# Mutational analysis of a nanobody interface on the toxin RelE

The target is RelE from Yersiniaceae, the toxin of a toxin–antitoxin pair; the chain shown may be one domain of it. The binder is a nanobody of 113 residues. Every structure and every outcome described here is computed, and none has been measured.

Target sequence: MYDVTVLPAAQKELRKLPMPLYVSLVDAIEELEFHGPALQDPQVRYVGNGMREVRVTTQDGLGRAFYFFMQGRRIYVVHILHKKTAKTPRQDLELAIERMKNIKRNEYERC

Starting design: DVQLVESGGGLVQPGGSLRLSCAASESISRFRAMAWYRQGPGEQRELVAVIHTKFGSFYADSVKGRFTISRDNAKNMVYLLMSNLRPEDTAVYYCNRGSREPWGQGTQVTVSS

The predicted pose of the binder on its target:
């Protein structure tokens, strides 16, 4: 199993979702714990820079969680969004990448 | 393979209160989210409340301020405290670890004057 961390900022974003999307995304994040890299298309998409997104669909629209892998079977969920379109907005991708870089910088400094 | 058994339903007058219980066959401390759903006559099953170990409790707008979800990991129990009940709260109530099959039989709550 993998150790999944949802950043505090992502937890705030998760709490803003409509409840059906919240439950579906939490279920998908739990599947990341069991499957890790084995969780694949069509549920998962590679969005560049080592970043992936997992998607869920409900009657309230699309929920998306951006995540990346770290050494030692670790996964960080860095950004969550609710959008009606399949395309990832540039601003949301840039925010996810920024958060990923901050995490990697902190981990490097601890070593 | 976890068995969830709902109980505590019954007939109650409008404005009344009930506490629903959900007994698990094994430790629920492994489950991050536990939820209550309900299904009224001729309706689709709807999410009523969810409690998450990290993210706290969330409620449907229709029950916010009237219902309280809680969990007791030591007793392997999940509860739904329902107060100020209304006829539209009449439904079969289900406990679940997210939205996963299979569903239990549920517990009937009937609110009628």
């Amino acid at each position: 199993m993998y150790d999944v961390t949802v950043l505090p900022a992502a937890q705030k974003e998760l709490r803003k979702l409509p409840m059906p999307l919240y439950v579906s995304l939490v279920d998908a994040i739990e599947e990341l714990e069991f499957h890790g890299p084995a969780l694949q298309d069509p549920q998962v998409r590679y969005v560049g820079n080592g970043m992936r997104e997992v998607r869920v669909t409900t009657q309230d629209g699309l929920g998306r969680a951006f995540y990346f892998f770290m050494q030692g079977r670790r996964i960080y969920v860095v950004h969550i969004l609710h959008k009606k379109t399949a395309k990832t907005p540039r601003q949301d991708l840039e925010l996810a990448i920024e958060r990923m870089k901050n995490i990697k910088r902190n981990e490097y400094e601890r070593c | 393979d976890v068995q969830l058994v709902e109980s505590g339903g019954g007939l109650v007058q409008p404005g009344g209160s009930l506490r629903l219980s959900c007994a698990a066959s094994e430790s629920i401390s492994r489950f991050r989210a536990m939820a209550w759903y309900r299904q009224g006559p001729g309706e689709q099953r709807e999410l009523v409340a969810v409690i998450h170990t990290k993210f706290g409790s969330f409620y449907a707008d229709s029950v916010k301020g009237r219902f309280t979800i809680s969990r007791d990991n030591a007793k392997n129990m999940v509860y739904l405290l329902m107060s100020n009940l209304r006829p539209e709260d009449t439904a079969v109530y289900y406990c679940n670890r997210g939205s996963r099959e299979p569903w239990g039989q549920g517990t009937q709550v009937t609110v009628s004057s």

Residues are numbered sequentially along each chain, so nanobody positions may differ from those of standard antibody schemes.

## The site on RelE

The binder faces a largely helical surface of the target. Part of it is nonpolar or aromatic: L14, M19, Y22, V23 and V26. Alongside lies an acidic stretch that includes D27, E30, E31 and E33, while R15 adds a positive charge at the other side.

In the starting design, R32 of CDR1 pairs with the target's E33 and R97 of CDR3 with E30. Framework L47 and the CDR2 residues V50, H52, F55 and F58 cover the nonpolar part. Each variant below carries one mutation relative to the reference, which is the best design so far and is at first the starting design.

## R97 to L

R97 lies in CDR3, where its positive side chain forms a salt bridge with the target's E30. The mutation is R to L at position 97. According to the structural model, it decreases binding to the target, and the reference stays as it was. The model does not place L97 reliably, so its contacts cannot be described. The likely reason for the loss is that leucine, being uncharged, cannot replace the salt bridge.

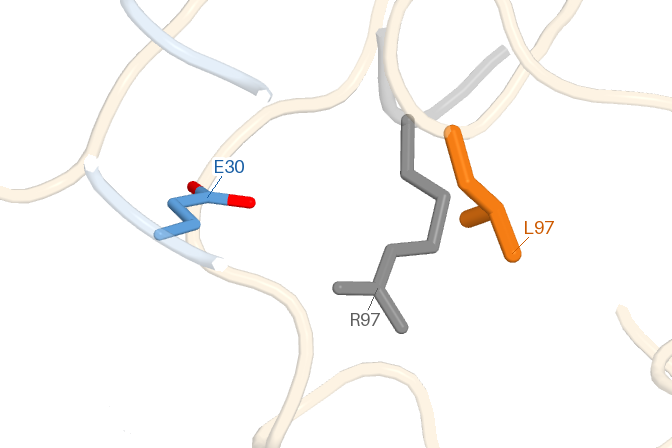
Close-up of R to L at position 97, with the old side chain in gray, the new one in orange and target residue E30 in blue. The close-ups each come from a single predicted structure, whose polar contacts are dashed; the description keeps to bonds found in a majority of the models.

## F55 to L

F55, in CDR2, rests against the target's V6, Q11, L14 and Y22, and its backbone hydrogen-bonds to R15. F to L at position 55 makes predicted binding stronger, and the variant becomes the reference. L55 keeps the backbone bond and its contact with Q11 and Y22, but no longer reaches V6 or L14. Elsewhere, the backbone of S99 gains a hydrogen bond to D27, and F58 loses its contact with R15. The smaller side chain may simply fit better, though the contacts alone do not settle the matter.

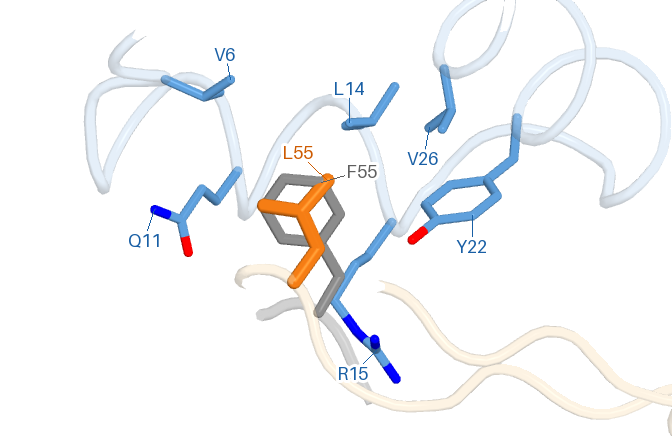
Close-up of F to L at position 55, with target residues V6, Q11, L14, R15, Y22 and V26 drawn.

## F58 to R

F58, also in CDR2, lies against the target's M19 and Y22 in the reference. The mutation is F to R at position 58. The variant is thought to leave this binder far better able to bind the target, and it becomes the reference, now carrying L55 and R58. R58 still touches M19 and Y22, and its side chain adds a hydrogen bond to the backbone of L17. A plausible reason is that arginine's long chain preserves the nonpolar contact while its polar end supplies a bond that phenylalanine cannot make.

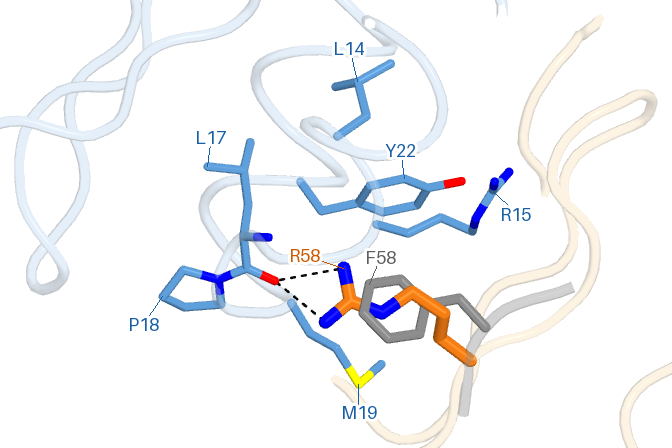
Close-up of F to R at position 58, with target residues L14, R15, L17, P18, M19 and Y22 drawn.

## L55 to R

L55 touches the target's Q11 and Y22. The mutation is L to R at position 55. According to the structural model, it strongly decreases binding to the target, and L55 is retained. R55 does hydrogen-bond to Q11 and contacts L14 and Y22, while R100 of the binder moves against E31. The contacts therefore do not explain so large a loss; one possibility is the cost of placing a charge here without an acidic partner.

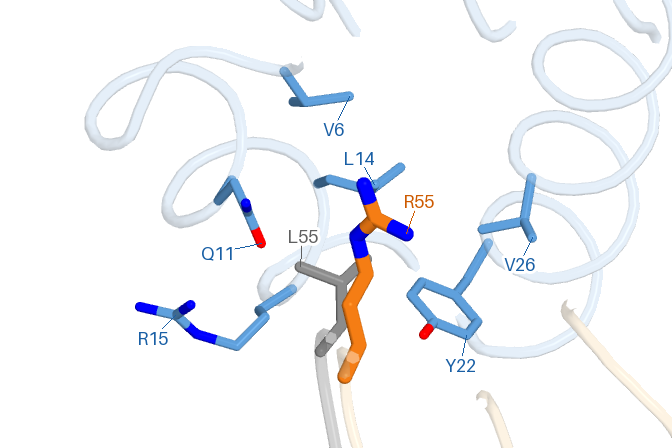
Close-up of L to R at position 55, with target residues V6, Q11, L14, R15, Y22 and V26 drawn.

## R58 to G

R58 hydrogen-bonds to the backbone of the target's L17 and lies along M19 and Y22. R to G at position 58 makes binding much weaker, by prediction, and the reference keeps R58. The model gives no reliable placement for G58. Glycine has no side chain with which to make either the hydrogen bond or the nonpolar contacts, which probably accounts for the loss.

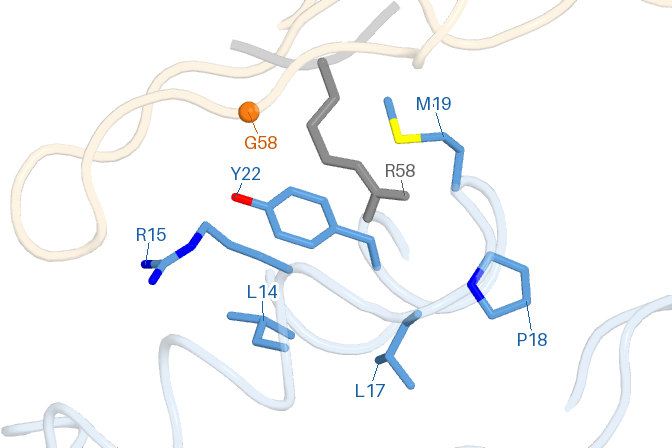
Close-up of R to G at position 58, with target residues L14, R15, L17, P18, M19 and Y22 drawn.

## Y59 to E

Y59 sits at the edge of CDR2 and has only marginal contact with the target's M19. The mutation is Y to E at position 59. The variant is thought to leave this binder about as able to bind the target, and the reference is unchanged. E59 has the same slight contact with M19. A residue so peripheral probably has little influence, even when its charge changes.

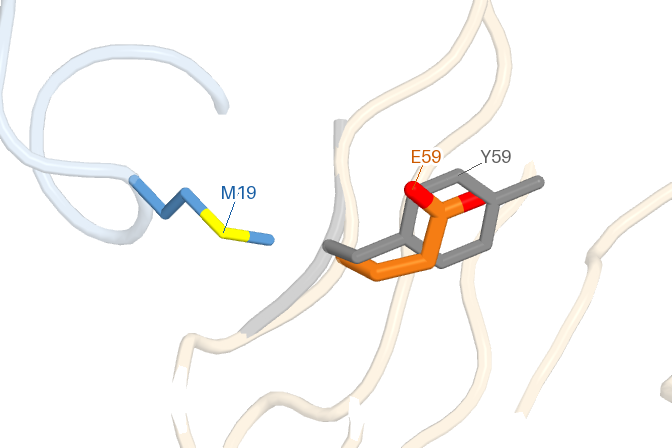
Close-up of Y to E at position 59, with target residue M19 drawn.

## S99 to K

S99, in CDR3, hydrogen-bonds to the target's D27 through its backbone. The mutation is S to K at position 99. According to the structural model, it leaves binding to the target essentially unaffected, and S99 stays. K99 makes the same backbone bond. Because that bond does not depend on the side chain, the exchange probably matters little.

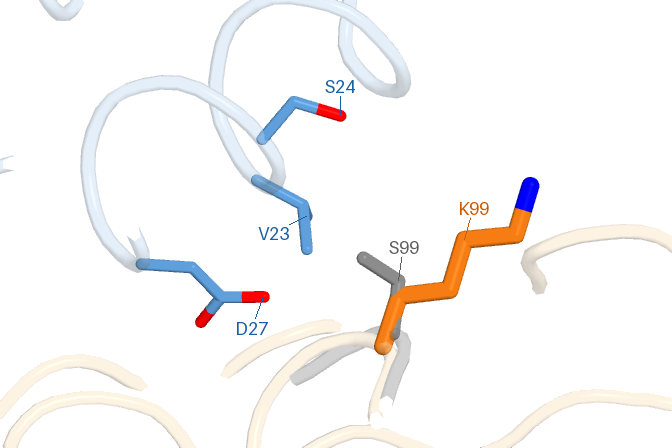
Close-up of S to K at position 99, with target residues V23, S24 and D27 drawn.

## Y59 to F

Here position 59, with its marginal contact to the target's M19, loses only a hydroxyl group: the mutation is Y to F. It makes predicted binding no different to any clear degree, and Y59 is kept. F59 grazes M19 just as tyrosine does. The backbone bond from S99 to D27 is absent from this model, yet no penalty is predicted. The likely reason is again the position's small share in the interface.

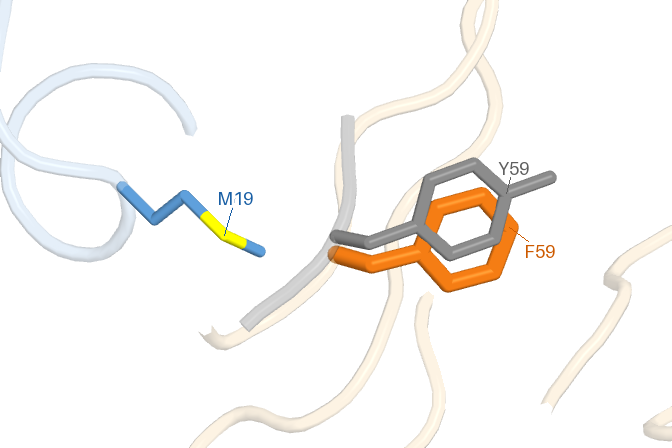
Close-up of Y to F at position 59, with target residue M19 drawn.

## A33 to Q

A33, in CDR1, comes only marginally close to the target's V26 and E30. The mutation is A to Q at position 33. The variant is thought to leave this binder better able to bind the target, and it becomes the reference, carrying Q33, L55 and R58. The side chain of Q33 hydrogen-bonds to the backbone of V23 and to D27, and lies against V23 and V26. The backbones of L55 and S57 also gain hydrogen bonds to R15, while H52 loses V26 and L55 loses Y22. The gain plausibly reflects a side chain long enough to reach the helix and polar enough to bond there.

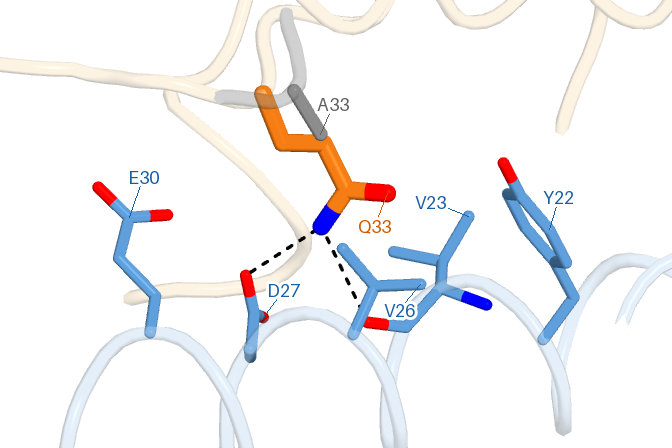
Close-up of A to Q at position 33, with target residues Y22, V23, V26, D27 and E30 drawn.

## Q33 to I

Q33 now bonds to D27 and to the backbone of V23 on the target, and contacts V23 and V26. The mutation is Q to I at position 33. According to the structural model, it decreases binding to the target, and Q33 is retained. I33 touches Y22, V23 and V26 but forms no hydrogen bond. L55 regains Y22, whereas the backbone bonds of L55 and S57 to R15 disappear, as does the contact between R58 and R15. The loss of glutamine's polar group is a likely contributor.

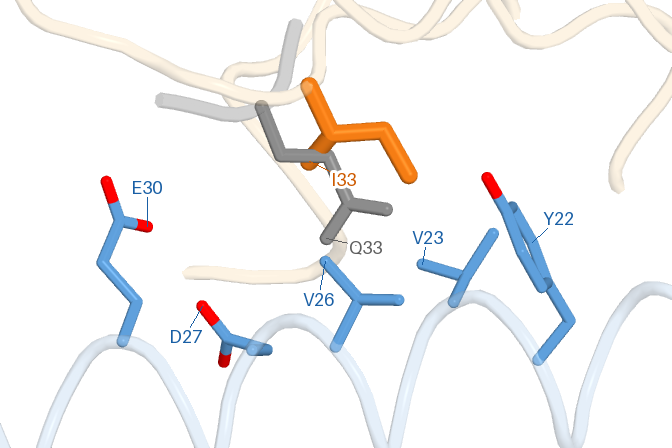
Close-up of Q to I at position 33, with target residues Y22, V23, V26, D27 and E30 drawn.

## R30 to H

R30, in CDR1, is only marginally near the target's E30 and F34. R to H at position 30 makes predicted binding little or no different, and R30 stays. H30 remains equally marginal. With no firm contact before or after, there is probably little to gain or lose.

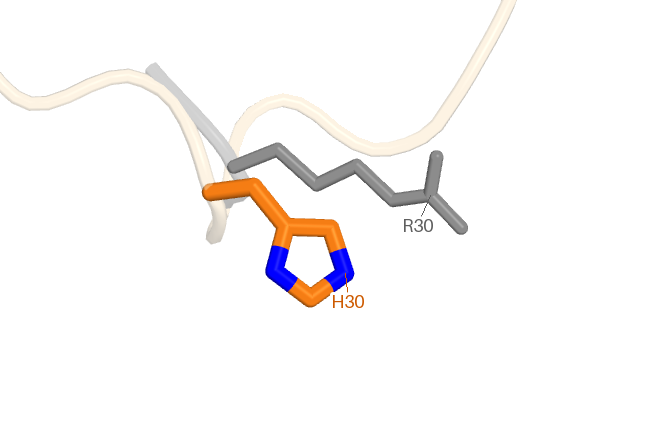
Close-up of R to H at position 30, where no target residue is close enough to be drawn.

## K54 to Y

K54, in CDR2, scarcely meets the target's D3 and V4. The mutation is K to Y at position 54. The variant is thought to leave this binder about as able to bind the target, and the reference keeps K54. Y54 does make contact with V6 and Q11, and L55 regains Y22, but the backbone bond from S57 to R15 and the contact between R58 and R15 are lost. These changes may offset one another.

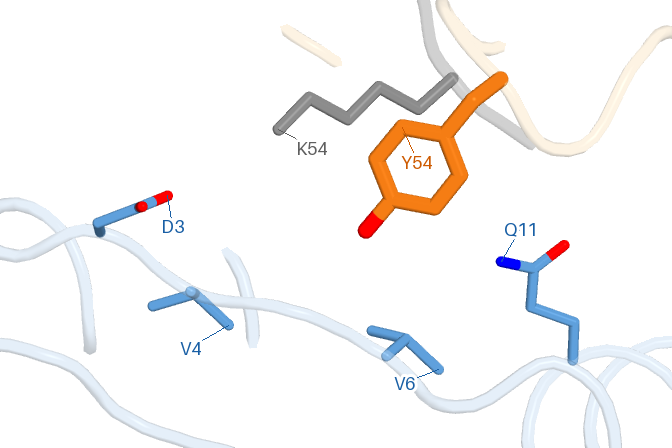
Close-up of K to Y at position 54, with target residues D3, V4, V6 and Q11 drawn.

## R32 to A

R32, in CDR1, forms a salt bridge with the target's E33, lies against E30 and E33, and hydrogen-bonds to E30 through its backbone. The mutation is R to A at position 32. According to the structural model, it leaves binding to the target roughly unaffected, and R32 remains. A32 keeps the backbone bond and a contact with E30 but loses the salt bridge. L55 regains Y22, and S57 loses its bond to R15. The salt bridge may contribute little because it costs water contacts to form.

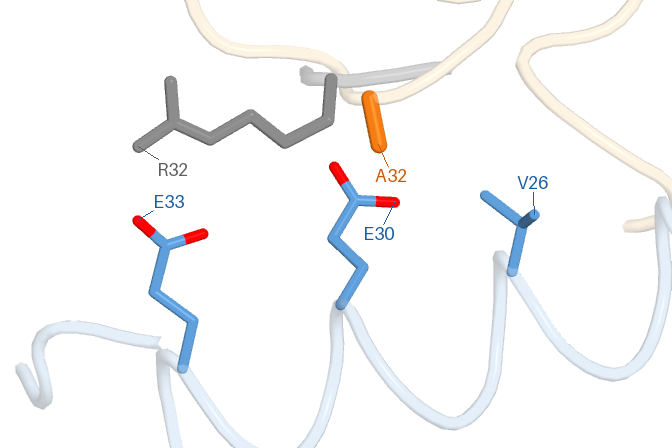
Close-up of R to A at position 32, with target residues V26, E30 and E33 drawn.

## R58 to G, with Q33 present

With Q33 in the reference, R58 hydrogen-bonds to the backbone of the target's R15 and L17 and touches R15, M19 and Y22. The mutation is again R to G at position 58. It makes predicted binding weaker, and R58 is kept. G58 has only a marginal contact with M19. V50 gains M19, but the backbone bonds of L55 and S57 to R15 vanish. As before, the missing side chain is the likely cause.

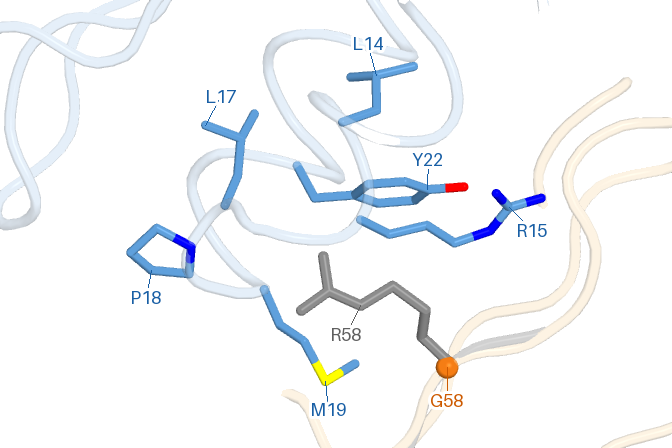
Close-up of R to G at position 58 in the Q33 background, with target residues L14, R15, L17, P18, M19 and Y22 drawn.

## S99 to H

S99 still bonds to the target's D27 through its backbone. The mutation is S to H at position 99. The variant is thought to leave this binder about as able to bind the target, and S99 stays. H99 retains the backbone bond, which probably explains why the new side chain has little effect.

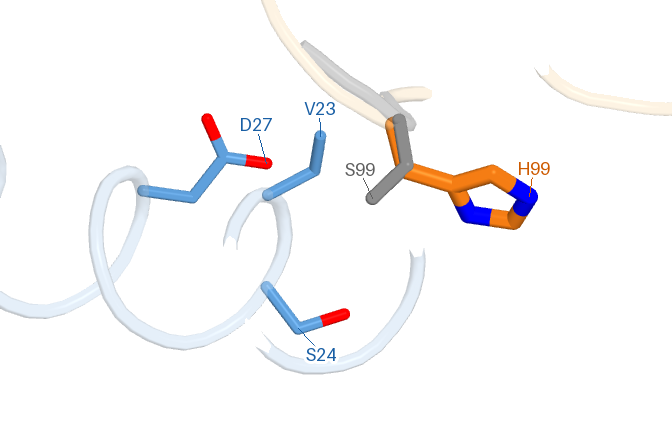
Close-up of S to H at position 99, with target residues V23, S24 and D27 drawn.

## G98 to S

G98, in CDR3, is marginally close to the target's V23 and D27. The mutation is G to S at position 98. According to the structural model, it leaves binding to the target about the same, and G98 is retained. S98 rests against D27, R97 pairs with D27, V50 gains M19 and L55 gains V26. In exchange, D27 loses its bonds to Q33 and S99 and its contact with R100. The gains and losses may roughly cancel.

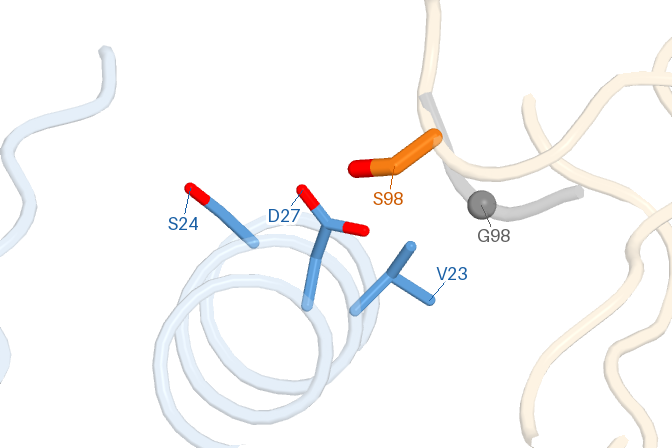
Close-up of G to S at position 98, with target residues V23, S24 and D27 drawn.

## The final design

The best design overall carries three mutations, A33Q, F55L and F58R, and is predicted to bind far better than the starting design.

Final design: DVQLVESGGGLVQPGGSLRLSCAASESISRFRQMAWYRQGPGEQRELVAVIHTKLGSRYADSVKGRFTISRDNAKNMVYLLMSNLRPEDTAVYYCNRGSREPWGQGTQVTVSS

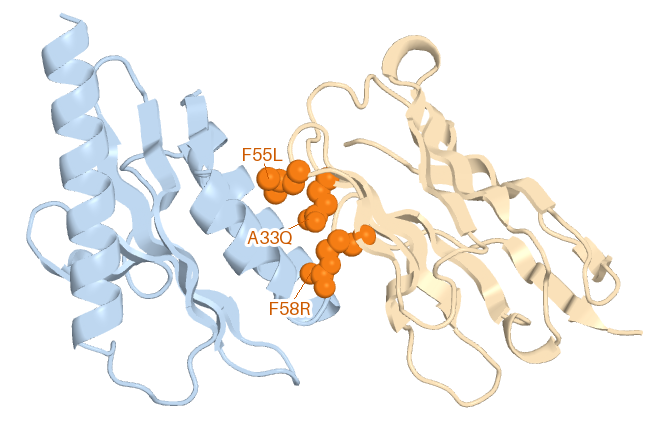
The whole final complex, with the target in pale blue, the binder in pale orange and the side chains that differ from the starting design as orange spheres.

## What this target wants from a binder

The predictions favor a binder that combines nonpolar contact with well-placed hydrogen bonds. Position 58 is the clearest case: arginine is preferred to phenylalanine, and glycine is disfavored in both backgrounds. The side chain needed here is long, able to lie along M19 and Y22, and polar at its end to reach the backbone of the 15–17 stretch.

Position 33 favors glutamine over both alanine and isoleucine, which suggests that reach and polarity matter together beside V23 and D27. Position 55 favors a medium-sized nonpolar residue: leucine is preferred to phenylalanine, and arginine is strongly disfavored.

Toward the acidic stretch, positive charge is useful but not uniformly so. Losing R97 is predicted to hurt, though this is tested only in the starting design, and in the final model R100 makes the salt bridges, to D27, E30 and E31. Losing the R32 salt bridge changes little. L47, V50 and R100 make contacts in the final model, but no mutation tests them.

Positions 30, 54, 59, 98 and 99 tolerate the changes tried, so they are better suited to adjusting other properties than to seeking affinity. The main things to avoid are a charge at 55, a missing side chain at 58, a purely nonpolar residue at 33, and the assumption that every added contact improves predicted binding.